The binding site on Immunity protein 53 from Streptosporangiales posed a problem of charge and shape. It consisted largely of loops rich in acidic residues, with arginines and a few hydrophobic side chains among them. A binder had to cover this uneven surface while compensating the polar groups it took away from water.

Target sequence: MAHDLRGPVIRQLAESGGPFHHWRGDDEDGGIWLFETVEGEGEHWAVRQIEIDPARVPHRYWWRHLEDRRGFLTDQAVEIWSLTQISAEAFEAVWRSQD

The starting design, a 68-residue minibinder, met the site with two helices.

Starting sequence: GRVRLSKKTLKALLYDVRQAASAYGRRVEESGGRDPEARRMLAIYEALVEIVKEALFEHRREYLRRKA

Folding the sequences together gives this model.
């Protein structure tokens, strides 16, 4: 069952040591998406994701928290052509703001 | 315009449909694949997961087309 196996696969990719790439995109209604990806088979796959809603609350998704009623870690190839590359440090600053 | 579900509603629905699929998936595993009802329900909920995911991705694709 595909979604039952997402956690272990994503964990393996996240713990692979990279290389990791980081991306930012805008969404309708003022939302912001941040992604951490690894490349596989010519595509980029998300291992961490942040959705920032218009109220500026980050919602984090990773192998320990794949989904909730507000969002989910994408399991489609990330369409990086629609995104802007950002530094790992910029991504990490937002990620850690929720610790 | 066309009637469609909001992104907020679709995200909540996706979560609920995935929880149902997970429950039936466990029943299929526990029965060694010998529970036909669990197999049928799992297939239905897996299809629903894909339908809801596609609706969410279409929201994103429509936004990107308008932005371009």
């Amino acid at each position: 069952m595909a979604h039952d196996l997402r956690g272990p696969v994503i964990r393996q990719l996240a713990e692979s040591g990279g290389p990791f790439h980081h991306w930012r995109g805008d969404d309708e209604d003022g939302g912001i998406w941040l992604f951490e990806t690894v490349e596989g088979e010519g595509e980029h796959w998300a291992v961490r994701q942040i959705e920032i809603d218009p109220a500026r609350v980050p919602h984090r998704y990773w192998w320990r928290h794949l989904e909730d009623r507000r969002g989910f870690l994408t399991d489609q190839a990330v369409e990086i052509w629609s995104l802007t590359q950002i530094s790992a440090e910029a991504f990490e600053a937002v990620w850690r703001s929720q610790d | 315009g066309r009637v469609r579900l909001s992104k907020k509603t679709l995200k909540a629905l996706l979560y609920d449909v995935r929880q149902a699929a997970s429950a039936y998936g466990r029943r299929v595993e526990e029965s060694g694949g010998r529970d036909p009802e669990a197999r049928r329900m799992l297939a239905i909920y897996e299809a629903l997961v894909e339908i809801v995911k596609e609706a969410l991705f279409e929201h994103r694709r429509e936004y990107l087309r308008r932005k371009a």

Every structure and binding outcome described here was a prediction, with no experimental measurement behind it.

## Mutant 1: F57→H

F57→H against the starting design gave a large predicted advantage to the starting design. F57, on the binder's second helix, had rested against the target's Q76, and the mutant could not be placed reliably. Histidine, more polar and usually uncharged, may have given up hydrophobic contact without offering anything in exchange.

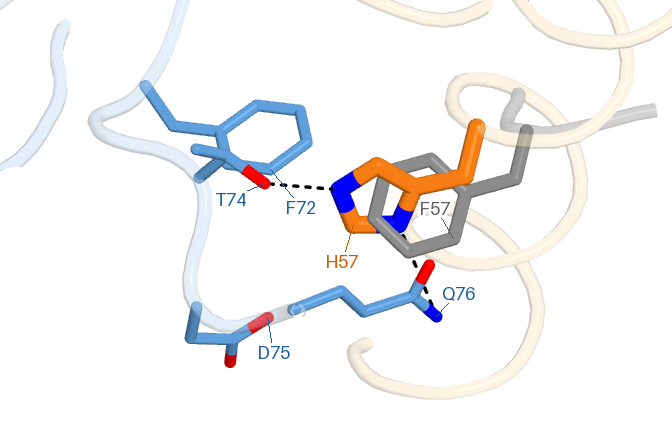
F57→H near the target's F72, T74, D75 and Q76, with the old side chain gray, the new one orange and target residues blue. Here and below, any dashes link polar atoms that lie close in one sampled model; the text goes by what most predictions agree on, which may be fewer bonds.

## Mutant 2: K11→R

The thing to know about K11→R was that it greatly weakened the predicted interaction. From the first helix, K11 had formed a salt bridge with the target's E51 and lain against R70 and G71. Arginine kept the charge but yielded no dependable pose, suggesting that its broad guanidinium group fitted poorly here.

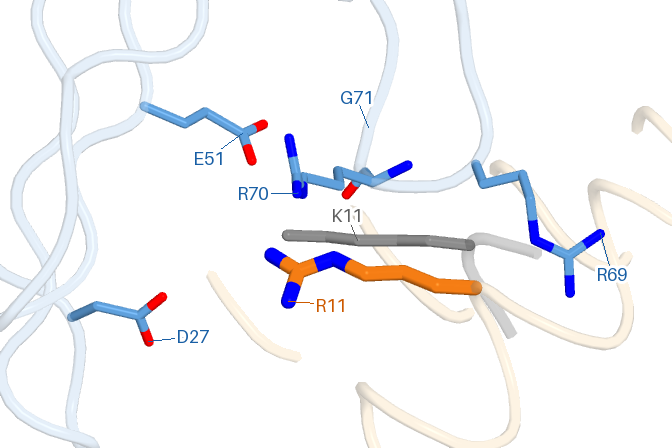
K11→R with the target's E51, R70 and G71.

## Mutant 3: A12→W

Modelling A12→W gave severely impaired binding. A12, in the first helix, had touched the target's R69 and made a backbone-to-backbone hydrogen bond with it. Tryptophan still touched R69 and bonded to its backbone, so the contacts did not explain the loss, although the added bulk was a possible cause.

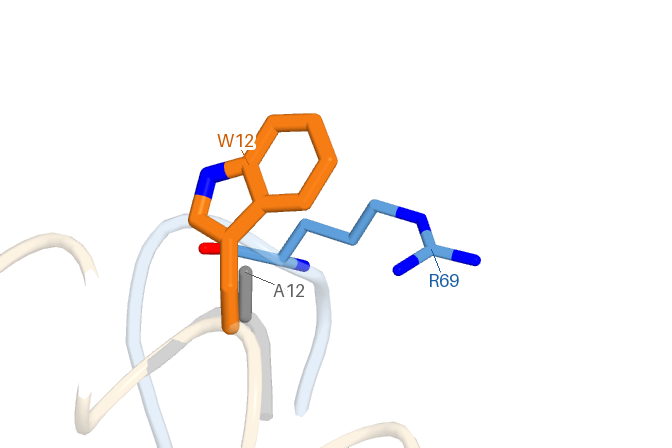
A12→W beside the target's R69.

## Mutant 4: Y63→N

Y63→N was predicted to fall far behind the starting design. Y63, late in the second helix, had covered the target's D26, D27 and E28. With asparagine no convincing complex emerged, perhaps because a short amide could not replace the ring's broad surface.

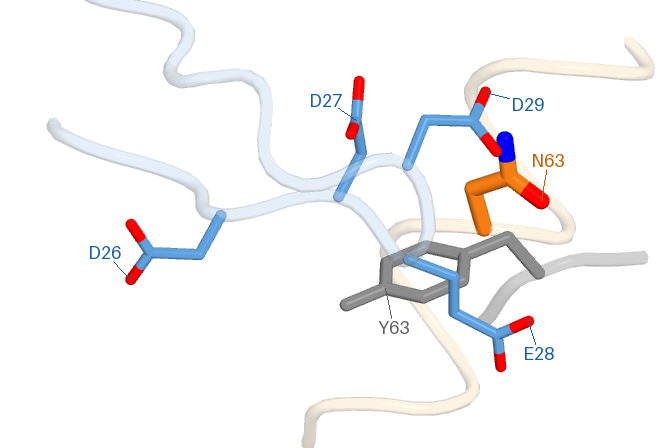
Y63→N near the target's D26, D27, E28 and D29.

## Mutant 5: Y15→R

Y15→R sharply weakened the computed interaction. Y15, on the first helix, had lain along the target's E67, D68 and R69. Arginine might in principle have paired with the acids, but the mutant's position was uncertain. Charge was apparently no substitute for the ring.

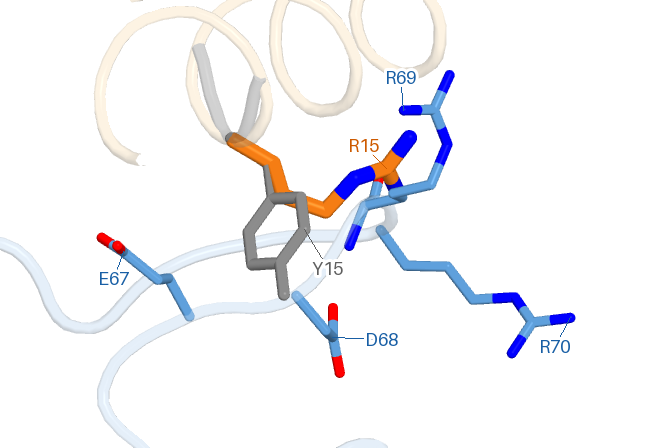
Y15→R, laid onto the earlier design's pose, with the target's E67, D68, R69 and R70.

## Mutant 6: Y15→S

The prediction for Y15→S was greatly impaired binding. Serine retained a hydroxyl but lacked the ring that had met the target's E67 to R69, and no reliable pose resulted. With both a long and a short replacement faring badly, the aromatic surface seemed to be what mattered.

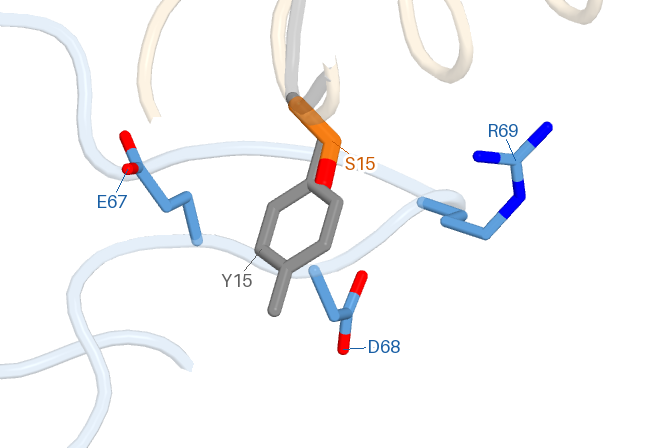
Y15→S, laid onto the earlier design's pose, with the target's E67, D68 and R69.

## Mutant 7: Y63→E

Between Y63→E and the starting design, the prediction heavily favored the latter. The mutant had no trustworthy placement. Besides removing the ring, the substitution put a negative charge where the target presented D26, D27 and E28, which could have added repulsion.

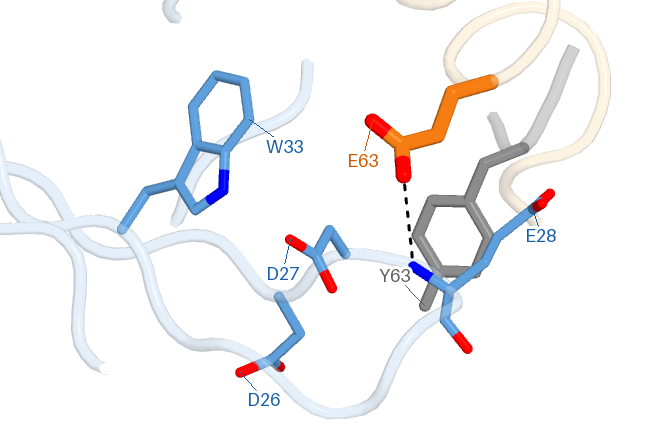
Y63→E with the target's D26, D27, E28 and W33.

## Mutant 8: Y63→K

Y63→K left the predicted interaction much weaker. Lysine's charge complemented the target's D26 to E28, yet again no pose was well defined. Neutral, negative and positive replacements had now fared alike, pointing to the loss of tyrosine's shape as the common cause.

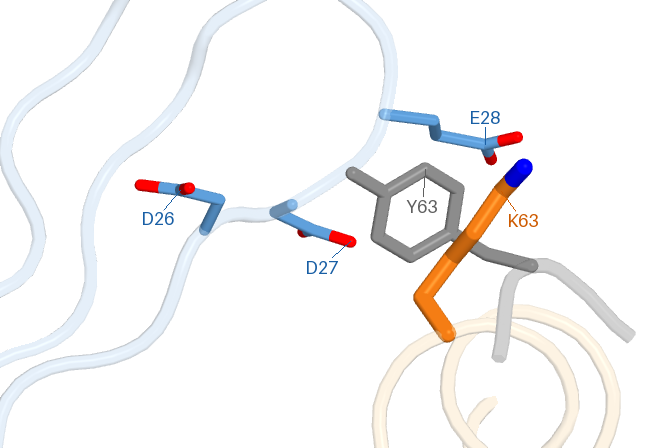
Y63→K, laid onto the earlier design's pose, with the target's D26, D27 and E28.

## Mutant 9: R18→Y

For R18→Y, the model returned improved binding. R18, in the first helix, had formed salt bridges with the target's E67 and D75 but sat close to the target's like-charged R6. Tyrosine instead lay along the target's E67, D68 and R69 and hydrogen-bonded to the E67 backbone. The binder shifted, and its Y15 took over from A12 the backbone bond to the target's R69.

Relief of repulsion and fuller coverage of the loop plausibly outweighed the lost salt bridges. This mutant became the best design so far.

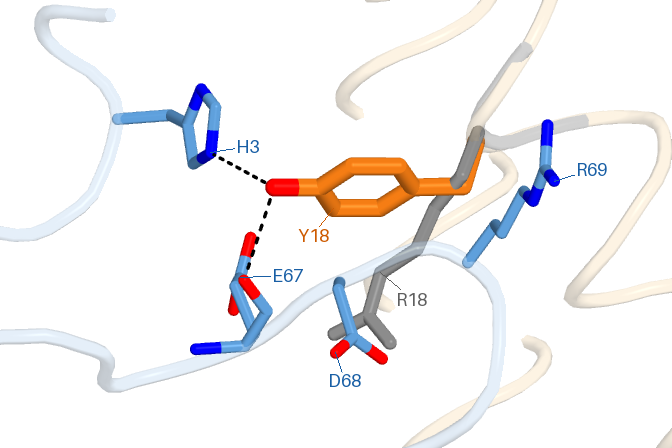
R18→Y with the target's H3, E67, D68 and R69, the old binder laid onto the new pose.

## Mutant 10: F57→R

F57→R against the best design so far gave the predicted advantage to the mutant. Phenylalanine had touched the target's Q76. Arginine kept that contact, reached F72 and formed a salt bridge with D75, the target acid once paired with the binder's R18. Elsewhere, the binder's H59 gained a hydrogen bond to the target's D27.

Unlike the histidine tried earlier, arginine offered both length and a dependable positive charge, which probably explained the difference. R57 was carried forward with Y18.

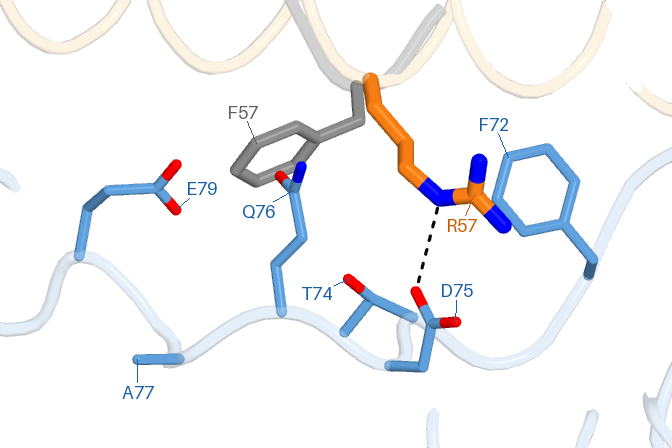
F57→R among the target's F72, T74, D75, Q76 and E79.

## Mutant 11: L64→S

The effect of L64→S was to weaken the predicted interaction. In the best design so far, L64 on the second helix nestled among the target's W33, E79, S82 and L83. Serine made hydrogen bonds to E79 and S82 and touched W81, but lost W33 and L83. The new polar bonds seemingly did not repay the lost hydrophobic contact, and leucine stayed.

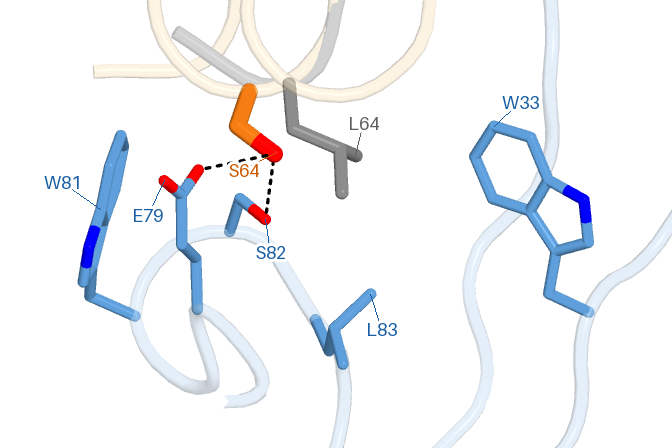
L64→S with the target's W33, E79, W81, S82 and L83.

## Mutant 12: K53→F

The computed result for K53→F was badly impaired binding. K53, on the second helix, had by then formed a salt bridge with the target's E67 while lying against F72. Phenylalanine touched both residues but could not balance the acid's charge, a likely reason for the decline. The binder's Q19 also lost its hydrogen bond to the target's R69.

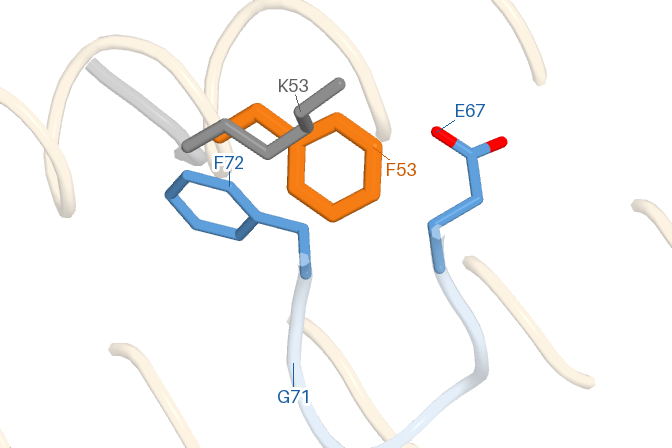
K53→F with the target's E67, G71 and F72.

## Mutant 13: L56→F

Compared with L56→F, the best design so far held a wide predicted lead. Leucine and phenylalanine both met the target's F72 from the second helix. In the mutant, however, the binder's Y15 and Q19 lost contacts with the target's R70 and R69 respectively, and its K53 neared the target's positive R6. The larger ring may have disturbed how the helices sat.

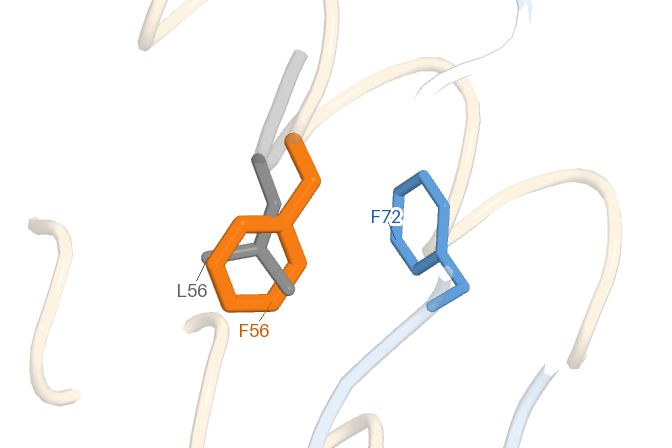
L56→F against the target's F72.

## Mutant 14: Y18→R

Y18→R, which restored the original residue, greatly weakened the predicted interaction. Y18 had been covering the target's E67 to R69 and hydrogen-bonding to E67, and without it no credible pose remained. Arginine had been tolerated in the starting design, but it may now have competed with the binder's R57 for the target's D75.

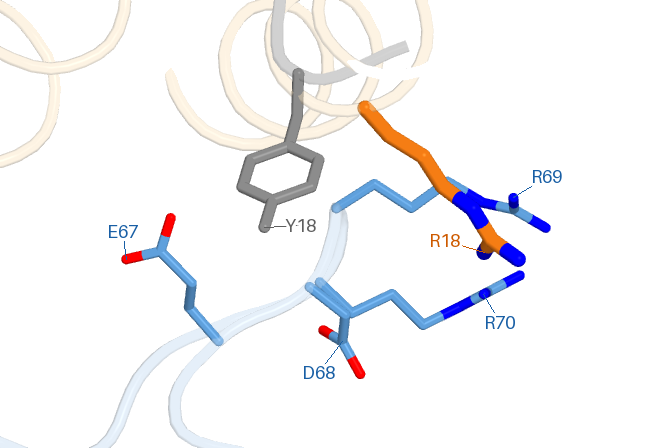
Y18→R, laid onto the earlier design's pose, with the target's E67, D68, R69 and R70.

## Mutant 15: K7→H

Modelling K7→H gave improved binding. K7, early in the first helix, had formed salt bridges with the target's D27 and D29. Histidine gave these up, but lay against D27, E28 and D29, with a backbone hydrogen bond to E28 and a hydrogen bond to D29. The binder's K8 gained a backbone bond to the target's D29, and its H59 switched from the target's D27 to E28.

Close fit to this loop may have counted for more than salt bridges exposed to water. H7 was kept.

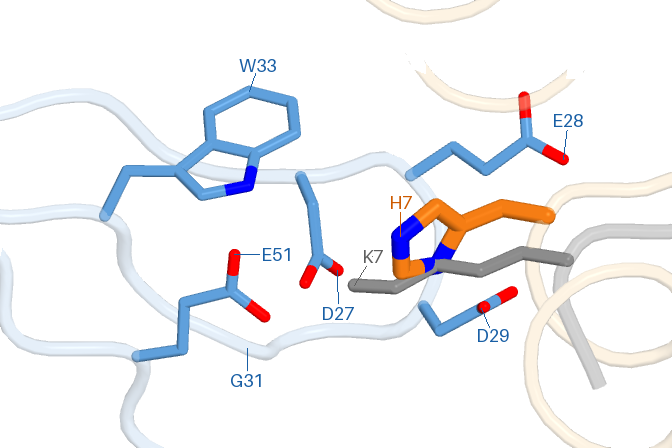
K7→H with the target's D27, E28, D29 and W33.

## Mutant 16: K8→R

K8→R against the best design so far was roughly a tie in predicted binding. Both residues made a backbone hydrogen bond from the first helix to the target's D29, so side-chain identity probably mattered little. Lysine was retained.

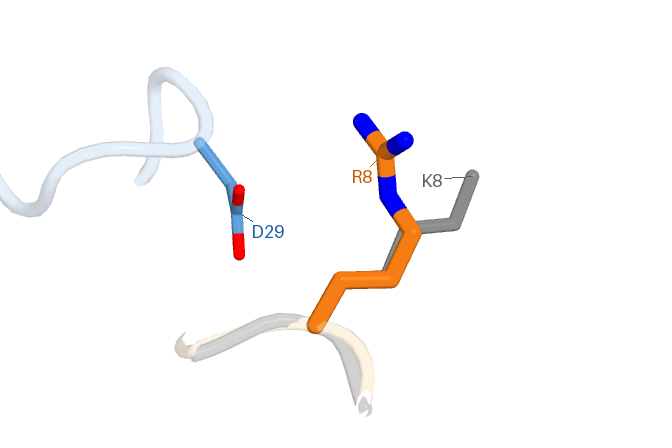
K8→R beside the target's D29.

## What the target favored

The best design overall carried K7→H + R18→Y + F57→R and was predicted to bind far better than the starting design.

Final sequence: GRVRLSHKTLKALLYDVYQAASAYGRRVEESGGRDPEARRMLAIYEALVEIVKEALREHRREYLRRKA

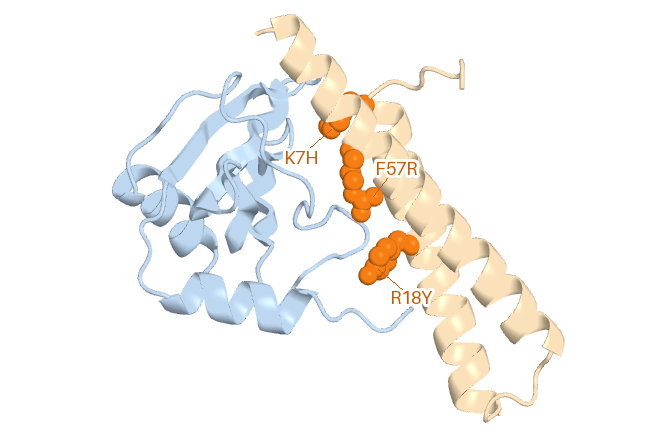
The final complex, with the target pale blue, the binder pale orange and the side chains changed from the start shown as orange spheres.

The predictions favored rings along the target's charged loops: the binder's Y15 and Y18 over E67 to R69, and its H7 and Y63 around D27 and E28. They favored positive charge where it met a particular acid, with the binder's K11, K53 and R57 paired to the target's E51, E67 and D75 respectively. Leucine suited the hydrophobic contacts, at binder position 56 against the target's F72 and at 64 beside the target's W33 and L83. The binder's R60 also met the target's W33, F35, T74 and E79, but was never varied.

The predictions argued against added bulk at binder positions 11, 12 and 56, a small polar residue at 64, loss of charge at 53 and histidine at 57. They also argued against trading the tyrosines at 15, 18 and 63 for charged residues, or those at 15 and 63 for small polar ones. Acidic as the site was, positive charge appeared to help only where the side chain also fitted.